# Editing a minibinder against a Rhodococcus DUF4440 protein

The target is a DUF4440 domain-containing protein from Rhodococcus.

Target sequence: MAALRLSWMKYSRNSNGEPIFHRLECGTSREDFERLTDPSFWETGASGRRYSREHVWSVLEERYASDPSGRLESDWEASGFELLEIAPATYLLTYTLILEKRLTRRMTLWQRRDGDWKILYHQGTLVTDYE

Starting binder: MSKRIRIDLKFNKKGKSPAEYIALISIIILEVAEKNREIKNAKSEEEREKKFKEGIEFIEFMAKMYPDELTDEIIEFLEKILSSDDD

Predicted starting complex, target first:
């Protein structure tokens, strides 16, 4: 895991109006997960199963513990992104993901809170009918 | 009327999971989209120009901080979002 790291930025301005970029070192800790997700976060998997925030964390924690290299290459492509503001500082992001030839449609509900972006909900849907 | 942005780009990155890469790109796109909204809502030309400069500075800084993740094509697209007059 030492070689794979997420870095998050928090944007603000100092007293002179100059931009300050607060680099957030997004490691594999619970604190890092909490910065990215809202307390009410949950998701629906492509199978239709529901996963609580705590269940998602437990899966991530196990993955982090079992992948000490952290350097995995996968064959994936994301495309078809659309972003829709549905309320103040609240956005619906939709896209298509191909992961090792498995095609899914994805949505993520994002909300900006206190200078951070929080995920409120994620849903994947398996595509079985290509038109 | 809600703002809709179509992103005609394909994303992939060796050595990163799709979740990790997509989260980073999403946050950057979202910040730029919010800055564009601030620009459109500015109450004076002075404020509008200030907010636009802030947006450009953000994009330039992100390009410096994430040179492997932000290709020239992505940076051009971010600048297009920032300058968009579209609803």

All structures and binding effects here are computed, and would need experiments to confirm them.

## Variant 1

Q: Binder F11 rests against target W76 and F81, with a backbone hydrogen bond to A78. What does F to L at position 11 do?

A: The modelled interaction gets stronger, making this the best design so far and the basis for further edits. Leucine keeps those contacts, so it may simply fit better between the rings.

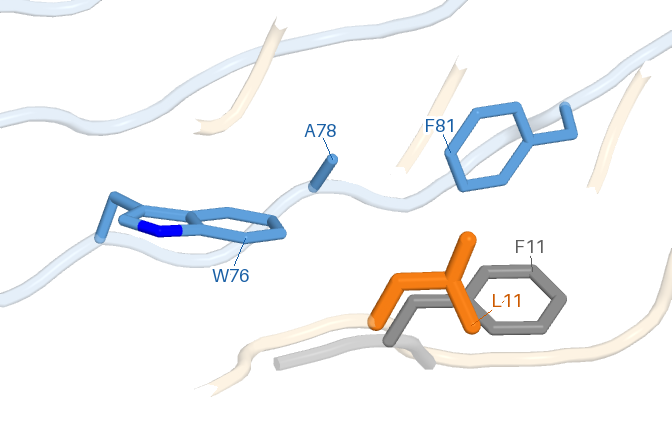
F to L at position 11 (old side chain gray, new orange), with target W76, A78 and F81 in blue. Each close-up shows one of several predicted models, with close polar atoms joined by dashes; a bond that most other predictions lack is treated as absent in the text.

## Variant 2

Q: Binder Y21 also lies against target W76. How does Y to L at position 21 fare?

A: It is predicted to bind more weakly and is dropped. Leucine still touches target W76, but an aromatic partner may suit that ring better here.

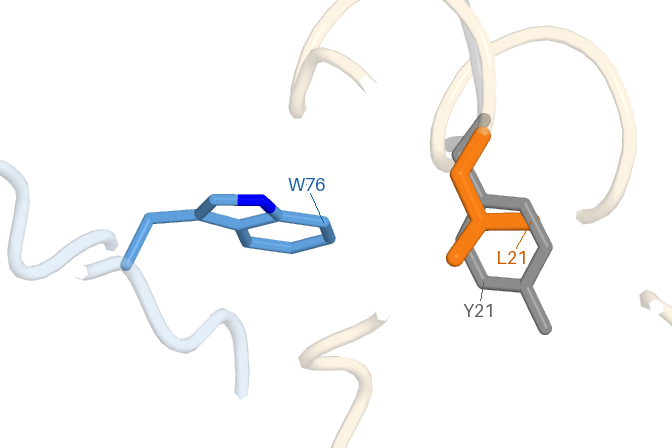
Y to L at position 21, beside target W76.

## Variant 3

Q: Binder L9 grazes target F81, A23 touches target W110, and E31 and E54 form salt bridges with target R112 and R13, respectively. What follows from L to Y at position 9, A to M at 23, E to Y at 31 and E to R at 54?

A: The modelled interaction gets much weaker. Binder M23 adds contact with target L36 and I119, but both salt bridges vanish, which may contribute.

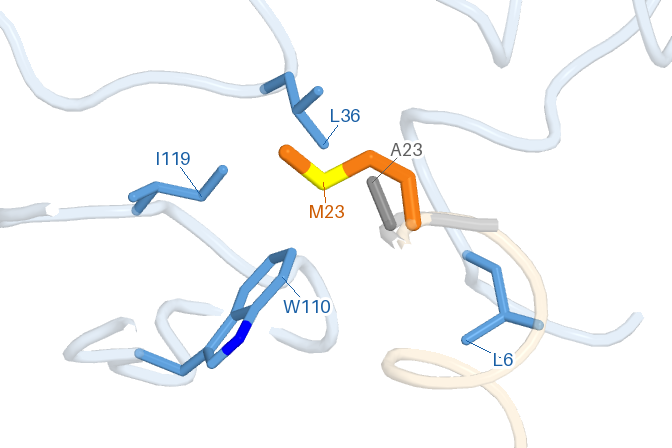
A to M at position 23, near target L36, W110 and I119.

## Variant 4

Q: Binder R4 pairs with target E82, G15 skims target E73, P18 meets target W76 and L97, and L30 nestles among target L83, Y91, W110 and W117. What about R to Q at position 4, G to F at 15, P to E at 18 and L to F at 30?

A: This set is predicted to destabilize the complex greatly. Binder Q4 keeps only a hydrogen bond, E18 puts charge against hydrophobic residues, and F30 adds bulk among the same neighbors. Any could be costly.

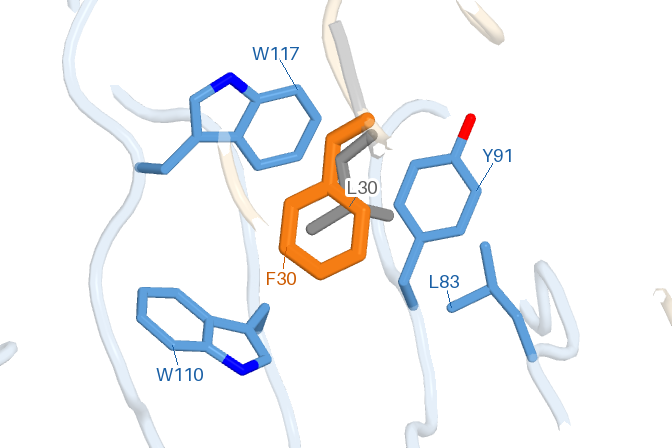
L to F at position 30, among target L83, Y91, W110 and W117.

## Variant 5

Q: Binder I7 contacts target F81, E54 pairs with target R13, and K35 and E69 brush target Y11 and L4. How do I to M at position 7, K to Y at 35, E to R at 54 and E to W at 69 fare?

A: Together they are predicted to be deleterious. Binder M7 and Y35 gain contacts, but R54 sits beside target R13, where repulsion may outweigh those gains.

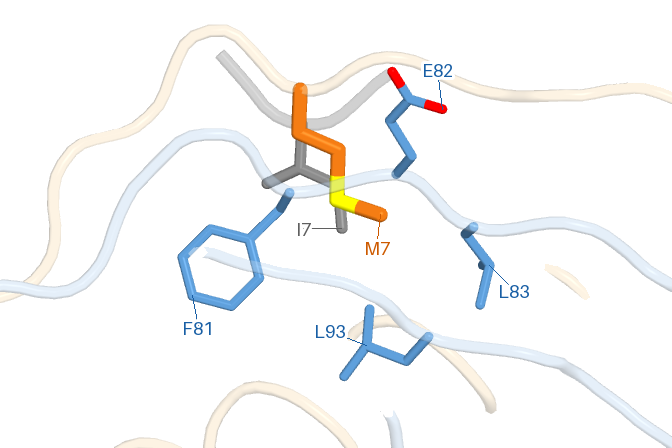
I to M at position 7, beside target F81, E82 and L83.

## Variant 6

Q: Binder S2 and K13 graze target L84 and W76, E20 pairs with target R5, and L30 occupies its aromatic pocket. What comes of S to I at position 2, K to S at 13, E to P at 20 and L to M at 30?

A: The predicted effect is neutral, so none is kept. Binder P20 exchanges the salt bridge for contact with target C26. Binder M30 keeps leucine's partners, perhaps because methionine is flexible.

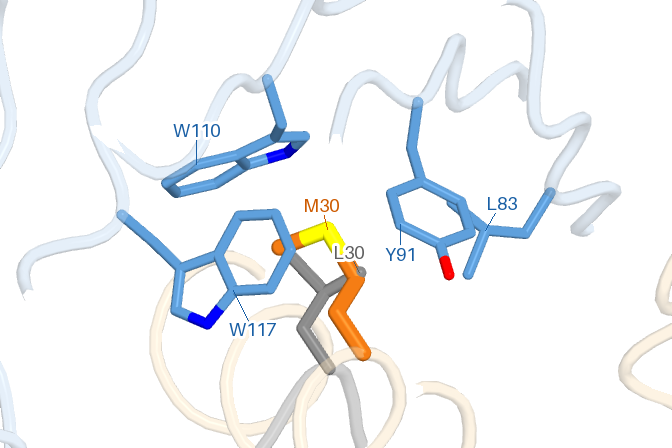
L to M at position 30, among target L83, Y91, W110 and W117.

## Variant 7

Q: Binder E57 forms a salt bridge with target R13. What does E to Y at position 57 do?

A: The modelled interaction stays about as strong. Tyrosine settles against target P19 and F21, possibly offsetting the lost charge pair.

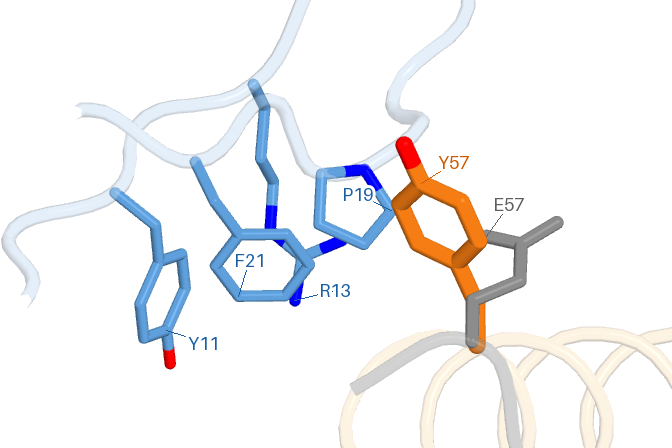
E to Y at position 57, near target R13, P19 and F21.

## Variant 8

Q: Binder N12 skims target W76, K14 lacks a steady partner, L30 fills its pocket, and R37 bonds to target E85 and Y91. What about N to F at position 12, K to Y at 14, L to M at 30 and R to S at 37?

A: Predicted binding hardly changes. Binder F12 leans on target W76 and M30 retains the pocket contacts. Binder S37 loses arginine's bonds, which seem dispensable or compensated for.

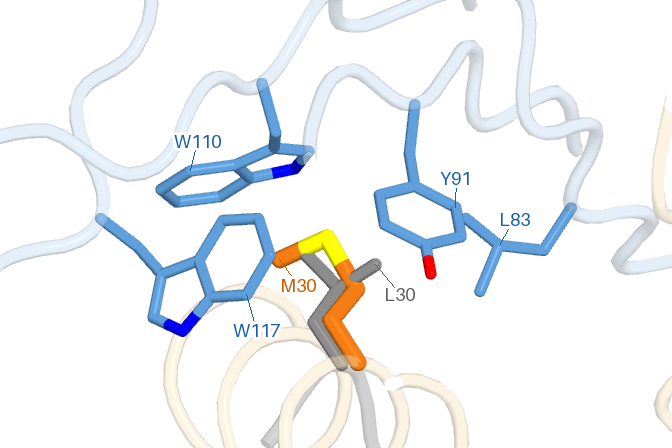
L to M at position 30, with target L83, Y91, W110 and W117.

## Variant 9

Q: Binder L9 brushes target F81, L30 and E34 both contact target Y91 and W117, and F61 covers target M9 and F21. What follows from L to E at position 9, L to I at 30, E to D at 34 and F to M at 61?

A: The variant is predicted to bind far more weakly. Binder I30 and D34 keep their partners, while M61 loses target M9. Elsewhere, binder L11 and I27 lose target W76 and W117, suggesting disturbed packing with no single culprit established.

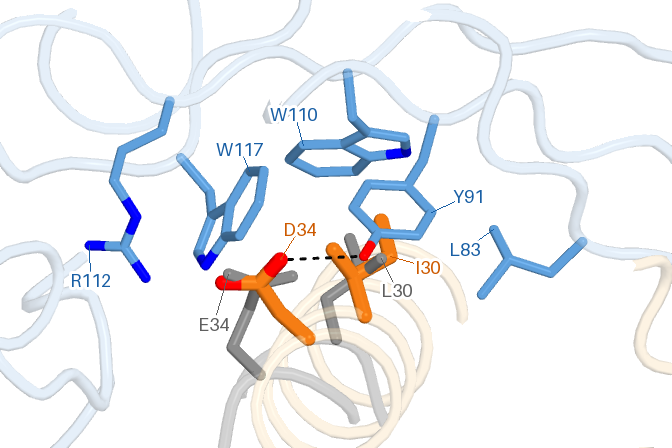
L to I at position 30 and E to D at 34, near target Y91, W110 and W117.

## Variant 10

Q: Binder S17 touches target E73. Does S to T at position 17 matter?

A: The edit is predicted to be neutral. Threonine loses that contact and only grazes target W76, so the contact probably contributes little.

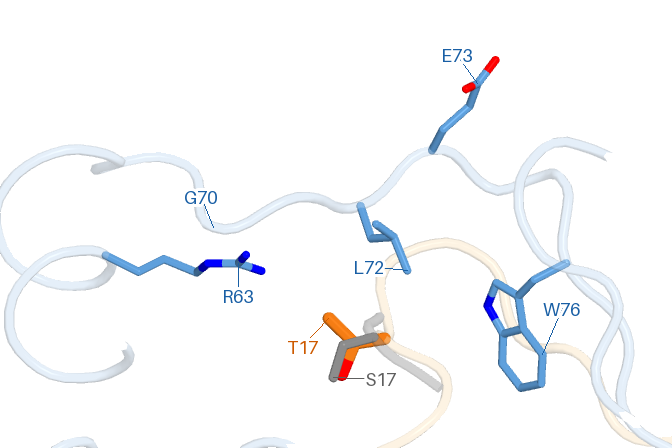
S to T at position 17, near target E73 and W76.

## Variant 11

Q: Binder K13, in a loop, scarcely reaches target W76. What does K to I at position 13 do?

A: The modelled interaction gets weaker. Isoleucine touches just as lightly, and the contacts do not explain the result.

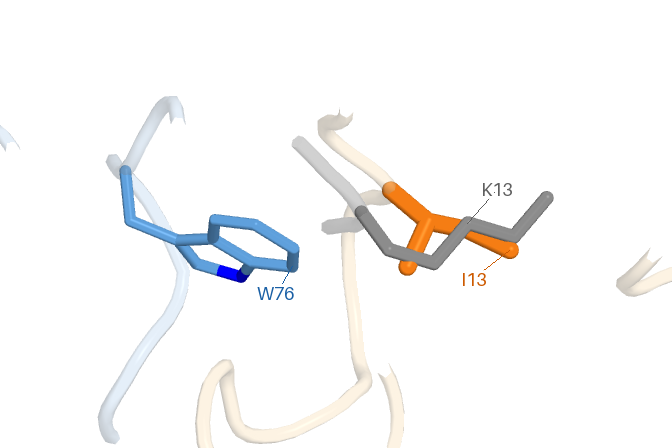
K to I at position 13, beside target W76.

## Variant 12

Q: Binder S2 grazes target L84 and E85, E20 pairs with target R5, and E54 and E57 pair with target R13. How do S to D at position 2, E to M at 20, E to L at 54 and E to Y at 57 fare?

A: Predicted stability is about the same. The salt bridges disappear, but binder M20 reaches target C26 and L36, and this hydrophobic contact may compensate.

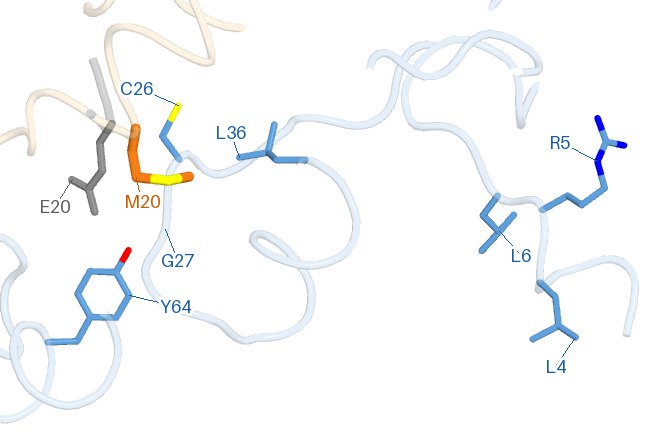
E to M at position 20, near target R5, C26 and L36.

## Variant 13

Q: Binder S2 skims target E85, I7 contacts target F81, E31 bonds to target R112 and W117, and Y66 touches target S7. What about S to A at position 2, I to W at 7, E to R at 31 and Y to F at 66?

A: The combination is predicted to be neutral. Binder W7 adds contact with target L83, and R31 finds target D116 and the M9 backbone, plausibly replacing its lost bonds.

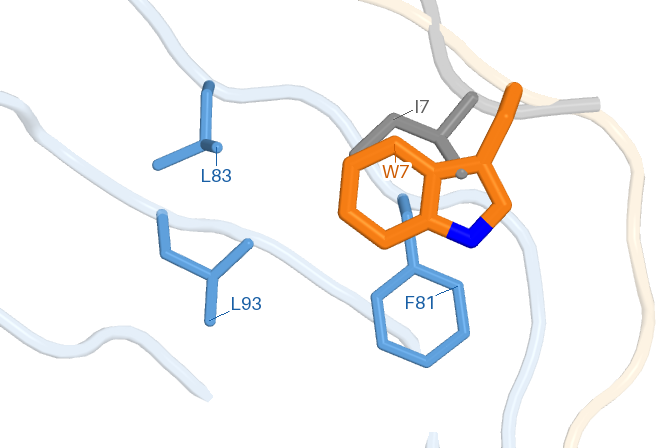
I to W at position 7, beside target F81, L83 and L93.

## Variant 14

Q: Binder K3 shares a backbone hydrogen bond with target E85, N12 grazes target W76 and E77, P18 meets target W76 and L97, and F58 touches target F21. What comes of K to R at position 3, N to K at 12, P to A at 18 and F to Y at 58?

A: This variant is predicted to bind more tightly and becomes the best design so far. Binder R3 adds packing against target E85, A18 keeps proline's partners, and Y58 loses steady contact. The added packing or smaller alanine may help, but neither is tested alone.

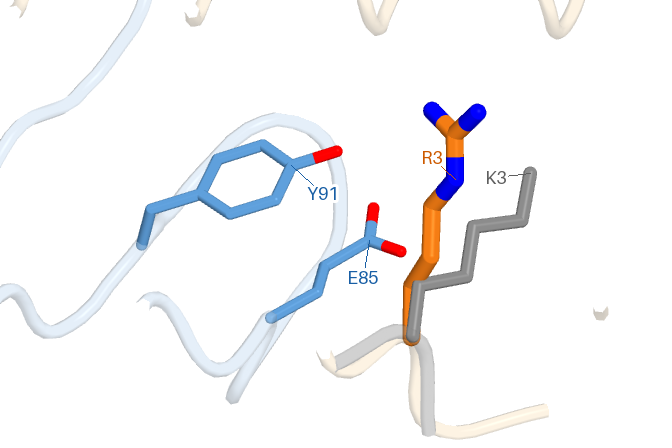
K to R at position 3, near target E85 and Y91.

## Variant 15

Q: Binder A18, in the first helix, sits against target W76 and L97. What does A to L at position 18 do?

A: It is predicted to be strongly deleterious. Leucine keeps those partners and gains a backbone hydrogen bond to target E73, but binder K16 and S17 lose their contacts with target W76 and E73. Its bulk probably displaces the adjoining loop.

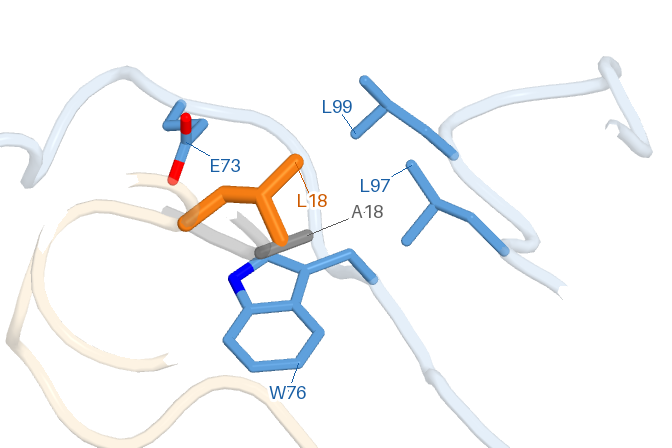
A to L at position 18, among target E73, W76, L97 and L99.

## Variant 16

Q: Binder R4 pairs with target E82, K16 bonds to target W76, E20 touches target R5 and L6, and L24 grazes target L6. What follows from R to K at position 4, K to L at 16, E to L at 20 and L to V at 24?

A: These edits are predicted to destabilize the complex. New hydrophobic contacts form around target L4, L6 and C26, but binder I7, A18 and I22 lose packing against target L83, L97 and F81, apparently a poor trade.

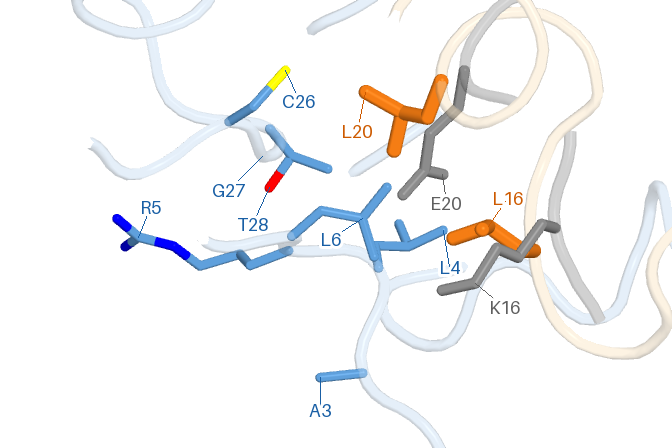
E to L at position 20 and K to L at 16, near target L4, L6 and C26.

## Variant 17

Q: Binder R4 pairs with target E82, R6 and L9 brush target F81, and E20 touches target R5 and L6. How do R to A at position 4, R to F at 6, L to I at 9 and E to R at 20 fare?

A: Weaker binding is predicted. The binder shifts, and its R20 meets target C26 and T28. The salt bridge to target E82 and binder R3's backbone bond to target E85 disappear, suggesting looser strand pairing.

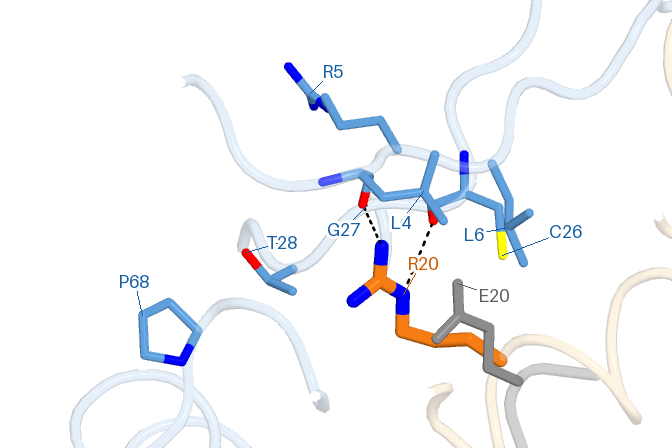
E to R at position 20, near target R5, C26 and T28.

## Variant 18

Q: Binder F61 covers target M9 and F21. What does F to T at position 61 do?

A: Modelled binding is essentially unchanged, and the edit is not kept. Threonine touches only target F21, so a large ring seems unnecessary here.

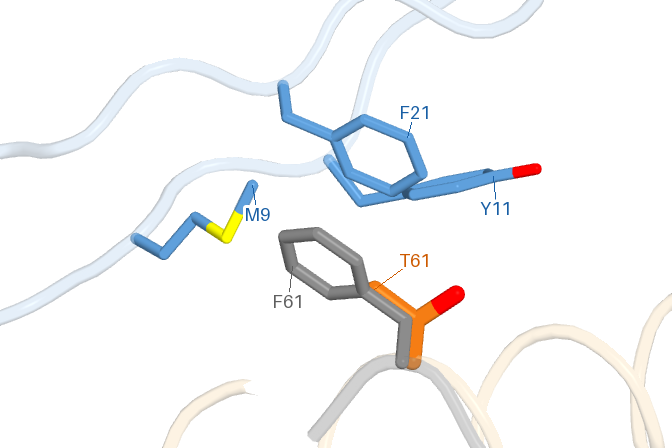
F to T at position 61, near target M9, Y11 and F21.

## The best design overall

Variant 14 is the best overall and is predicted to bind far more tightly than the start. It carries F to L at position 11, K to R at 3, N to K at 12, P to A at 18 and F to Y at 58.

Final sequence: MSRRIRIDLKLKKKGKSAAEYIALISIIILEVAEKNREIKNAKSEEEREKKFKEGIEYIEFMAKMYPDELTDEIIEFLEKILSSDDD

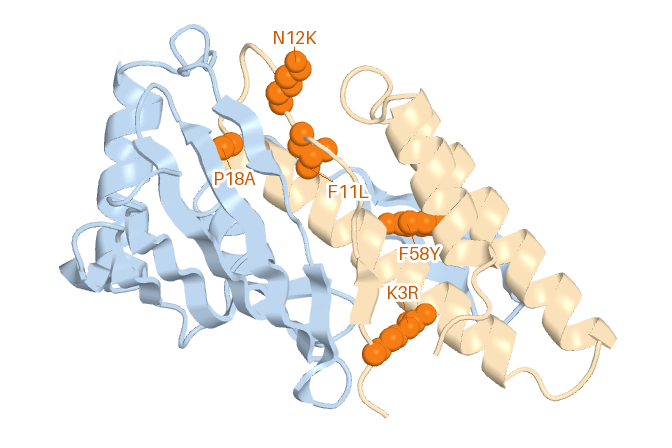
The final complex, with the target pale blue, the binder pale orange and changed side chains as orange spheres.

## What this target wants

The predictions favor a binder whose backbone at positions 3, 5 and 7 pairs with target E85, L83 and F81, with arginines at 3 and 4 beside target E85 and E82.

Around target W76, they favor leucine at binder position 11, tyrosine at 21 and a small residue at 18. Binder I22, I27 and L30 carry the first helix's hydrophobic contacts. Position 30 appears to accept methionine, while phenylalanine and isoleucine occur only in combinations predicted to bind much more weakly.

Binder positions 17, 57 and 61 tolerate the single edits tried. The predictions argue against bulk at 18 and isoleucine at 13 and, less certainly, against replacing binder R4 or placing a positive charge at 54 beside target R13.